Researcher: The target is a CheW-like domain-containing protein from Ferroacidibacillus organovorans.

Target sequence: MEKVVLFRVGAERFAVPVDRVQSIERIPELTLVPYAPTFVKGMTSLRGQIVPVIDLSERFSYESTSSEHERRMLVVLTRDEWVGLLVDAAQDVIEVQDGARQPAPRVGLSLRREFLLGVIRQNEQLIMMLDLDALFTDEEKDAVRSGMEMVQ

Starting nanobody, numbered sequentially: QVQLQESGGGLVQAGGSLRLSCAASGRTFSNYNMGWFRQAPGKEREFVAAVDWDDGSTYNADSVKGRFTISRDNAKNTVSLQMNSLKPEDTAVYYCAAMLGSSRSERLAAYWGQGTQVTVSS

This is the structural model for those sequences.
Amino acid sequence: MEKVVLFRVGAERFAVPVDRVQSIERIPELTLVPYAPTFVKGMTSLRGQIVPVIDLSERFSYESTSSEHERRMLVVLTRDEWVGLLVDAAQDVIEVQDGARQPAPRVGLSLRREFLLGVIRQNEQLIMMLDLDALFTDEEKDAVRSGMEMVQ
Amino acid sequence: QVQLQESGGGLVQAGGSLRLSCAASGRTFSNYNMGWFRQAPGKEREFVAAVDWDDGSTYNADSVKGRFTISRDNAKNTVSLQMNSLKPEDTAVYYCAAMLGSSRSERLAAYWGQGTQVTVSS
């Protein structure tokens, strides 16, 4: 059975695989990354690694709907590196039931489907399965990497 | 498949000590804080102690601070809880857990053991 971490961005529920999540932290102090895309809020040091931190509500153009004390940083492993994801709430860890995972529909979602691996319909909830490897374009990765090197 | 197995529970007199162990198998837990929760009869499960897998930082609930010591043996992939100066109110089922967050919320525990009973007689 696949286990996923549930979290909220804006009014929408998202999931990522448990084995892609390193930790869930309070939002730390961030160092600005020069010339990075605006959804990159900065960088931070976690367990000896410097990771870029992105605001998923800004990445997805959602309005944030939580108080600051509910917001968290999910530290996730992408194909290339560790990344911090700012989310409006970290909610639960659940097992995905057989048959609950479906392909992302071509229409009817507020989020573009290239950010999604699919959807999960379970417990009367619709949950968007986030594709962690699709969060940055190659150009955005280069800009973030270059900006982080300028600070170090 | 990830498995957590507790051992070391039992009956002990107030003021005594016990040492709980939790053996983890199936994969490394480098992305997890390992720890202990407990549930007394008629009460909600509560956080007891945790240790960060990578840097060894430890966290204790106020109710056990100074009496319980959590430790981890990376070579054996085990986490242990040394419980000293035990009190009747420490009576509970103790669960080993692997947690994703730095919070003490059980909702973010990805894996649980089956539990081991600790009974402290007066």

Modeller: The structures and effects described here come from computational prediction, not measurement.

Researcher: What does the binder mutation Arg107→His in CDR3 do?

Modeller: Predicted affinity falls. Arg107 forms a salt bridge with the target's Asp92 and hydrogen bonds to the backbone of Gln91 and Val93. With histidine, which is shorter and mostly neutral, the complex cannot be placed reliably. The starting design remains the baseline.

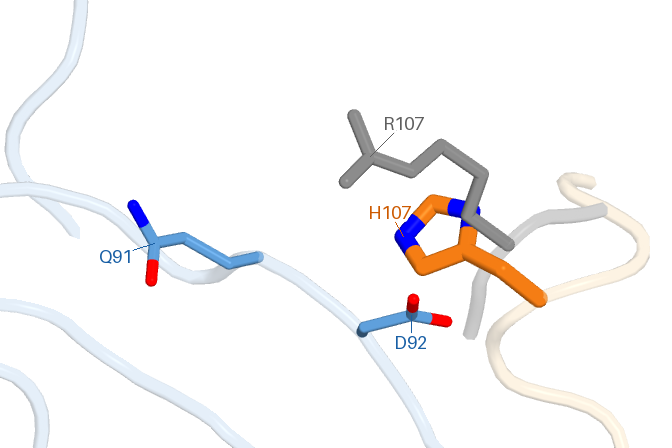
Arg107→His beside target Gln91 and Asp92, with the old side chain gray, the new one orange and target residues blue. These views use one predicted model apiece and draw its polar contacts as dashes; a bond that most other predictions lack is treated as absent in the text.

Researcher: And Glu106→Ala, next door?

Modeller: Predicted affinity rises, and this becomes the baseline. Neither residue keeps a steady hold on the target. Elsewhere, binder Ser102 loses its backbone hydrogen bond with target Ile24, and binder Tyr111 leaves target Lys3, so the contacts do not explain the gain.

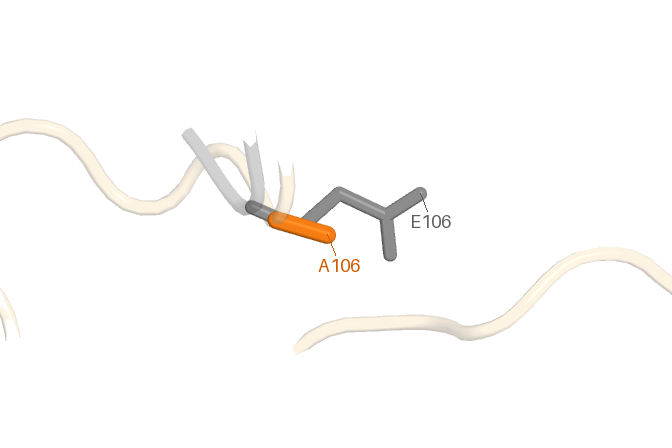
Glu106→Ala, with no target residue near enough to draw.

Researcher: What about Leu108→Tyr, also in CDR3?

Modeller: It is predicted to impair binding severely, so leucine stays. Leu108 rests against the target's strand residues Ile24, Ala90 and Asp92, whereas the tyrosine variant has no dependable binding mode. The larger ring may be hard to accommodate in this version of the loop.

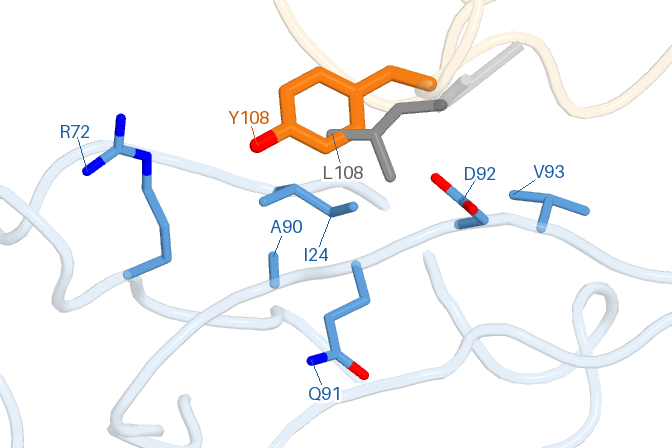
Leu108→Tyr with target Ile24, Arg72 and Ala90 through Val93.

Researcher: How does Leu100→Trp in the same loop fare?

Modeller: The modelled interaction gets much weaker, and the baseline stands. Leu100 nestles against a hydrophobic patch of target Val18, Val21 and Ile24. Tryptophan leaves the docking uncertain, which suggests that the patch suits a compact aliphatic group better than a broad, rigid ring.

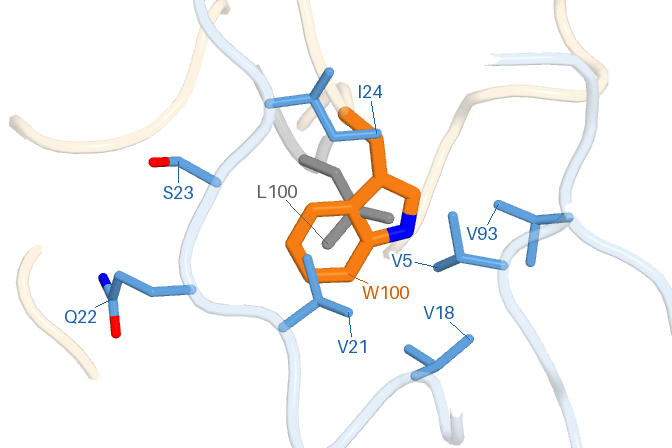
Leu100→Trp among target Val5, Val18, Val21, Ile24 and Val93.

Researcher: What happens with Gly101→Arg and Arg107→Asn together?

Modeller: Predicted affinity decreases sharply, and neither is kept. Gly101 only grazes target Ile24, while Arg107 lies against target Asp92 and bonds to the backbone on either side of it. The variant yields no trustworthy arrangement. Arginine could crowd the space at 101, but this trial cannot separate the mutations.

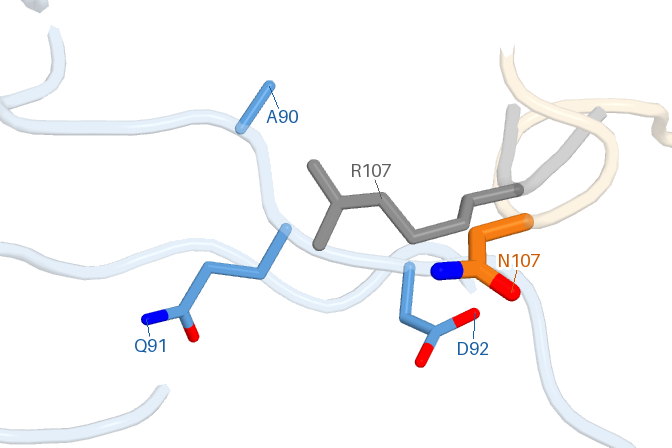
Arg107→Asn near target Ala90, Gln91 and Asp92.

Researcher: And Asp52→Ser in CDR2?

Modeller: Predicted affinity is essentially unchanged, so the baseline stays. In this background, neither aspartate nor serine makes a lasting target contact. Binder Asn31 gains packing and hydrogen bonds with target Arg47, while binder Leu108 slips off target Ile24, changes that may offset each other.

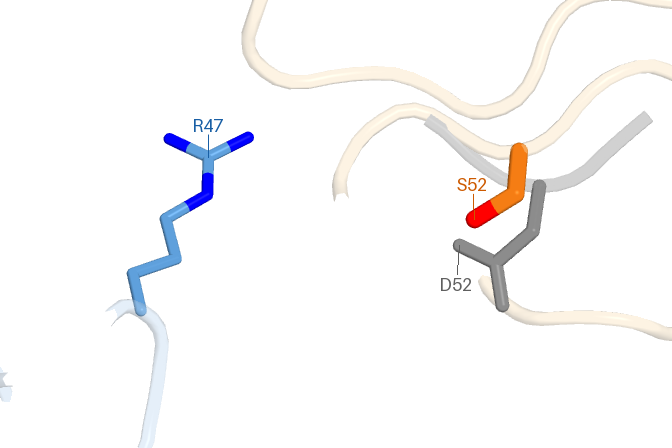
Asp52→Ser with target Arg47.

Researcher: What about Asn33→Tyr in CDR1 with Asp54→Tyr in CDR2?

Modeller: The pair is expected to reduce affinity greatly and is set aside. Asn33 has no stable target contact and Asp54 just brushes target Arg47. With both tyrosines, the binder's position is unresolved. Added bulk or the lost negative charge could be responsible.

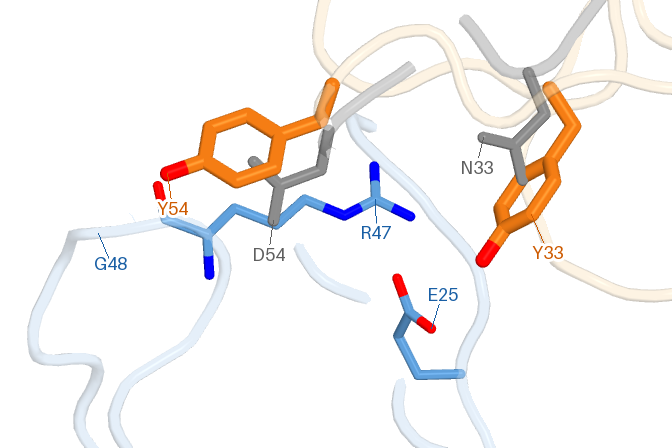
Asn33→Tyr and Asp54→Tyr laid onto the earlier design's pose, with target Glu25, Arg47 and Gly48.

Researcher: What does combining Ser103→Ile with Leu108→Tyr in CDR3 do?

Modeller: The modelled interaction gets much stronger, and both enter the baseline. Ser103 has no consistent partner, but isoleucine packs against target Glu25, Arg26 and Arg72, whose long side chains offer carbon surface despite their charged tips. Tyr108 keeps leucine's packing on target Ile24 and Ala90, gives up Asp92, and hydrogen bonds to the Ala90 backbone. Binder Tyr111 returns to target Lys3, though binder Arg107 loses its backbone bond with target Val93.

Since tyrosine alone sharply lowers predicted affinity, Ile103 may hold the loop where the ring fits. Isoleucine is not tested alone, so their shares are unknown.

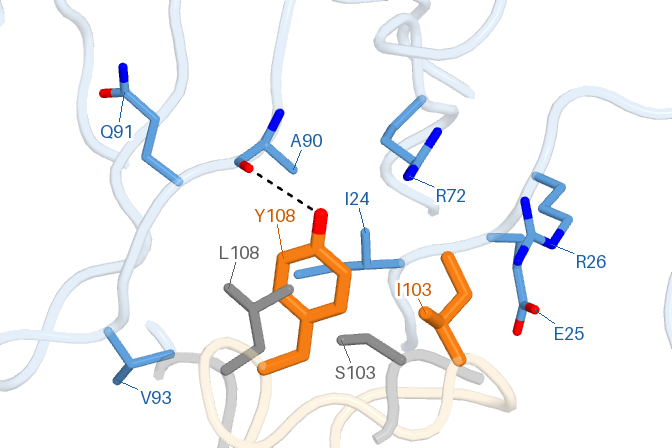
Ser103→Ile and Leu108→Tyr with target Ile24, Glu25, Arg26, Arg72 and Ala90.

Researcher: And Ile103→Pro from there?

Modeller: Predicted affinity falls steeply, so isoleucine stays. Its packing on target Glu25, Arg26 and Arg72 gives way to a complex with no settled geometry. Proline has less reach and restricts the backbone, either of which might unseat the loop.

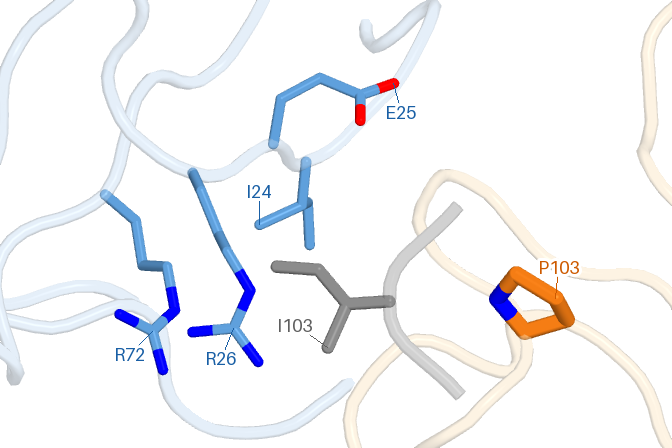
Ile103→Pro laid onto the earlier design's pose, with target Ile24, Glu25, Arg26 and Arg72.

Researcher: How about Leu100→Phe with Tyr108→Met?

Modeller: Together they are predicted to impair binding heavily, and the baseline holds. Leu100 contacts target Val18 and Ile24 and pairs with the Ile24 backbone, while Tyr108 covers target Ile24 and Ala90. The variant cannot be docked with confidence. Phenylalanine may be too bulky, as tryptophan seems to be, but methionine also removes tyrosine's ring and hydroxyl.

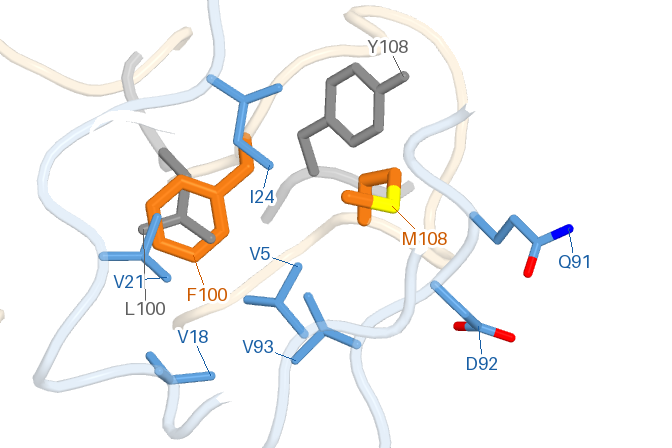
Leu100→Phe and Tyr108→Met with target Val18, Val21, Ile24, Asp92 and Val93.

Researcher: What does Ile103→Glu do?

Modeller: Predicted affinity decreases, and isoleucine is retained. Glutamate replaces the packing with salt bridges to target Arg26 and Arg72. Binder Asn31 and Tyr111 gain hydrogen bonds to target Gln22 and Asp19 respectively, but binder Asp52 and Asp54 lose the salt bridges they make to target Arg47 in this baseline. Charged groups are costly to strip of water, so the new pairing may be worth less than nonpolar packing.

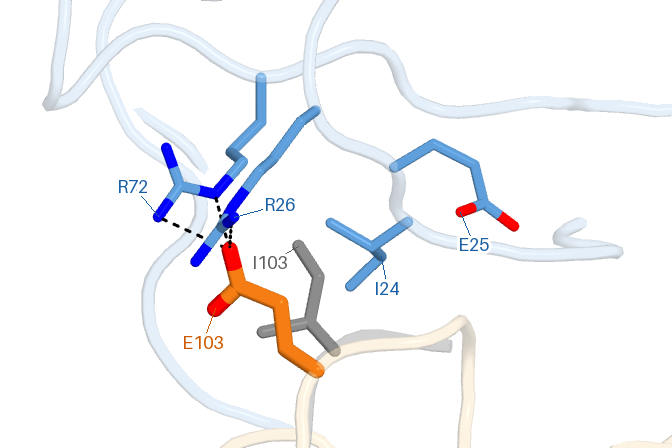
Ile103→Glu with target Ile24, Glu25, Arg26 and Arg72.

Researcher: And Tyr32→His in CDR1 together with Ile103→Thr?

Modeller: The modelled interaction gets far weaker, and both are dropped. Tyr32 has no persistent target contact, Ile103 lies on target Glu25, Arg26 and Arg72, and the variant's placement is uncertain. Threonine is branched like isoleucine but smaller and polar, so it may pack less well, although histidine could also contribute.

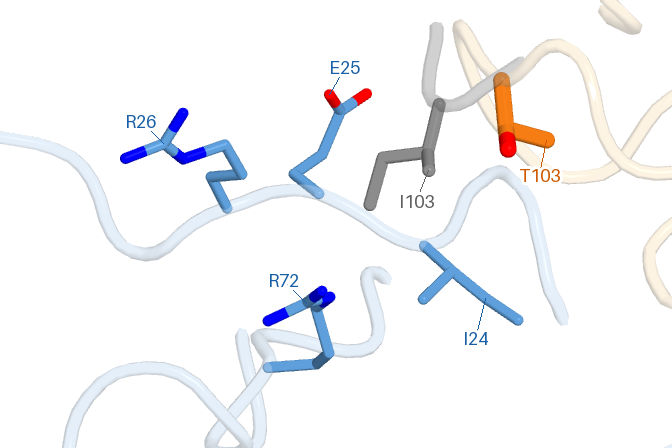
Ile103→Thr with target Ile24, Glu25, Arg26 and Arg72.

Researcher: What about Tyr32→Ser by itself?

Modeller: It is expected to reduce affinity, so tyrosine stays. Neither side chain engages the target steadily, yet binder Asp52 and Asp54 lose their salt bridges with target Arg47. The ring may help indirectly by supporting the binder's loops.

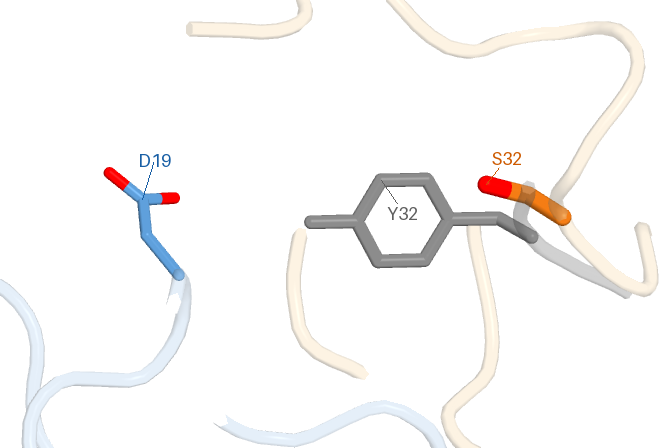
Tyr32→Ser with target Asp19.

Researcher: How does Arg107→Asn fare on the current baseline?

Modeller: Predicted affinity increases, and asparagine is carried forward. Arginine's salt bridge with target Asp92 gives way to a backbone hydrogen bond with target Val93. Binder Tyr108 gains a hydrogen bond to target Arg72, while binder Asp52 loses its salt bridge with target Arg47. Asparagine may let this loop sit better against the strand. Its earlier loss could reflect the accompanying Arg101 or the absence of Ile103 and Tyr108.

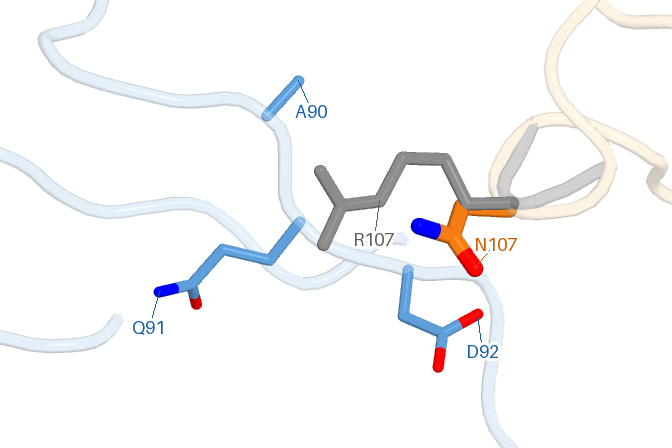
Arg107→Asn beside target Ala90, Gln91 and Asp92.

Researcher: And Ser102→Ile in CDR3?

Modeller: Predicted affinity falls a long way, so serine stays. Ser102 hydrogen bonds to target Glu25 through both backbone and side chain, whereas isoleucine finds no regular partner. Binder Ile103 comes off target Glu25 and Arg26, and binder Tyr108 loses its bond to target Arg72. New packing by binder Asn107 and Tyr108, on target Asp92 and Gln91 respectively, apparently cannot compensate.

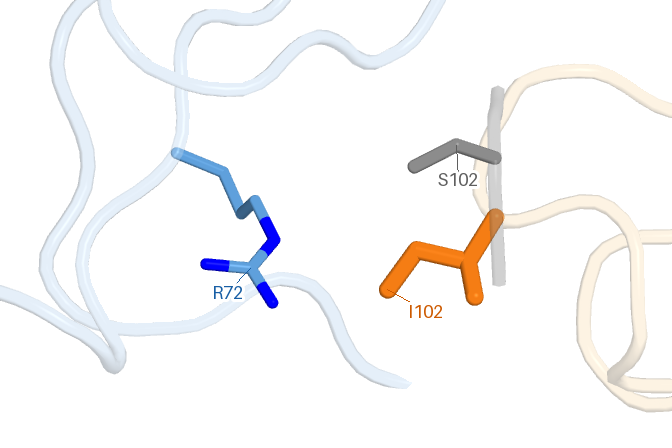
Ser102→Ile, with the old binder laid onto the new pose and target Arg72 drawn.

Researcher: What does Gly101→Asp do?

Modeller: It is expected to reduce affinity considerably and is not adopted. Glycine skims target Ser23, Ile24 and Glu25. Aspartate packs on Ile24, and a few contacts appear elsewhere, but binder Ser102 and Ile103 both lose hold of target Glu25. As the arginine variant also hints, a side chain here may disturb the loop's close approach.

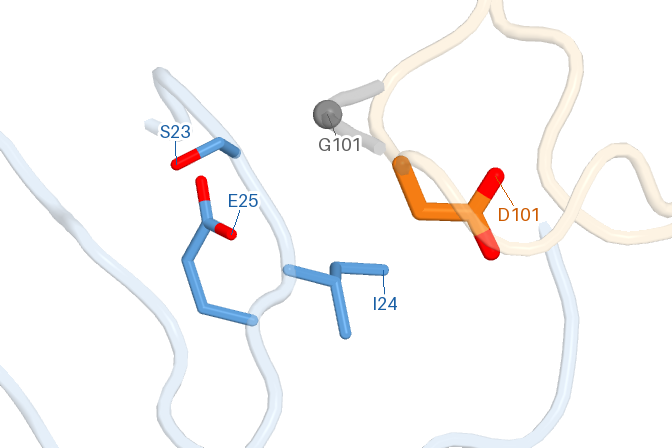
Gly101→Asp with target Ser23, Ile24 and Glu25.

Researcher: And Ser102→Val?

Modeller: The modelled interaction gets much weaker, leaving the baseline in place. Valine makes only glancing contact with target Ile24, and serine's bonds to target Glu25 disappear. Binder Asn31 gains contact with target Gln22, but binder Leu100 loses its backbone bond with Ile24, and Ile103 leaves target Glu25 and Arg26. Both branched, nonpolar replacements suggest that a small hydrogen bonding residue secures this stretch.

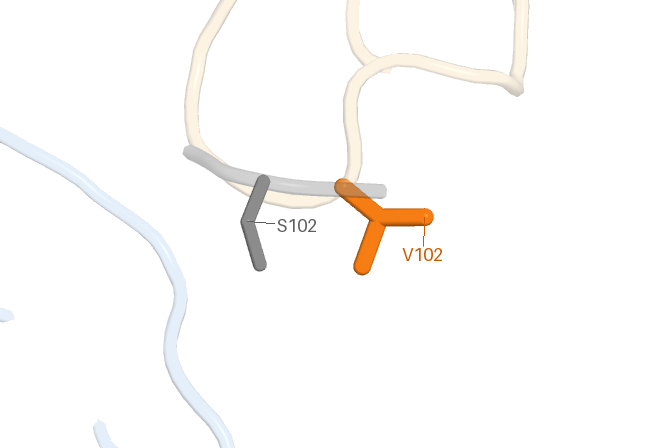
Ser102→Val, with the old binder laid onto the new pose and no target residue near enough to draw.

Researcher: What about Ser30→Glu in CDR1 with Asn107→Lys?

Modeller: Predicted affinity decreases, and neither is kept. Position 30 makes no steady target contact either way. Lysine lies against target Asp92 but lacks asparagine's backbone bond with target Val93. That loss may matter, though the glutamate cannot be ruled out.

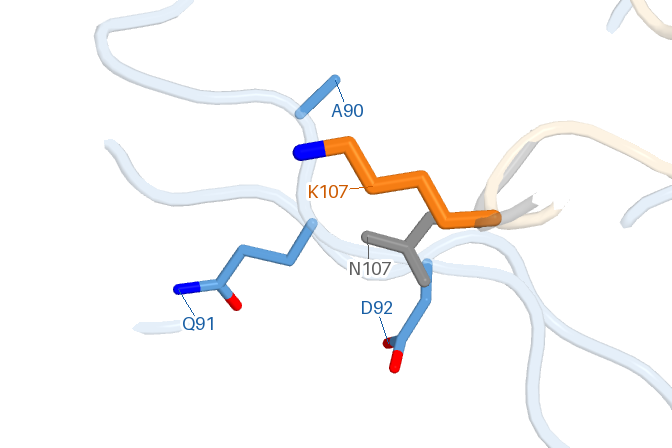
Asn107→Lys near target Ala90, Gln91 and Asp92.

Researcher: Which design comes out best overall?

Modeller: The one carrying Ser103→Ile, Glu106→Ala, Arg107→Asn and Leu108→Tyr. Its predicted affinity is far higher than the starting design's, and its interface is modelled with confidence.

Final sequence: QVQLQESGGGLVQAGGSLRLSCAASGRTFSNYNMGWFRQAPGKEREFVAAVDWDDGSTYNADSVKGRFTISRDNAKNTVSLQMNSLKPEDTAVYYCAAMLGSIRSANYAAYWGQGTQVTVSS

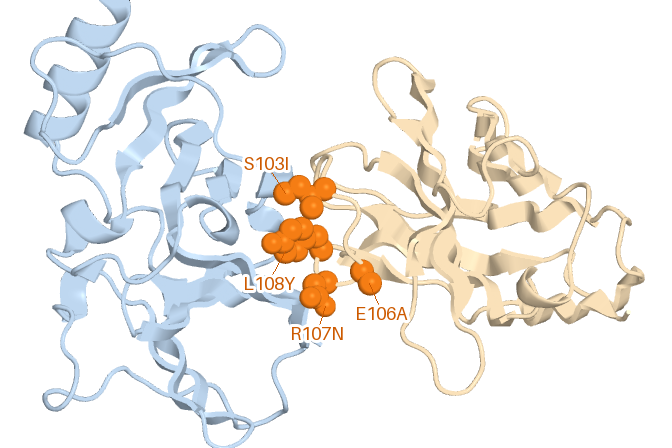
The whole final complex, with the target pale blue, the binder pale orange and side chains that differ from the start as orange spheres.

Researcher: What does this target want from a binder?

Modeller: The predictions favor a CDR3 that combines backbone hydrogen bonds to the target's strands with closely fitted packing. They favor leucine at binder position 100 against target Val18 and Ile24, glycine at 101, and serine at 102 bonding to target Glu25. Isoleucine at 103 covers target Glu25, Arg26 and Arg72, and in its company tyrosine at 108 packs on target Ile24 and Ala90 and bonds to Ala90 and Arg72. In that setting asparagine suits 107, pairing with the target's Val93 backbone, while binder Ala110 and Tyr111 hold target Lys3. Ala106 and Tyr32 are preferred despite lacking steady contacts.

The predictions disfavor large aromatics at 100, charged side chains at 101, branched hydrophobics at 102, proline or glutamate at 103, and Tyr108 without Ile103. They also caution against choosing a residue merely because it offers a salt bridge.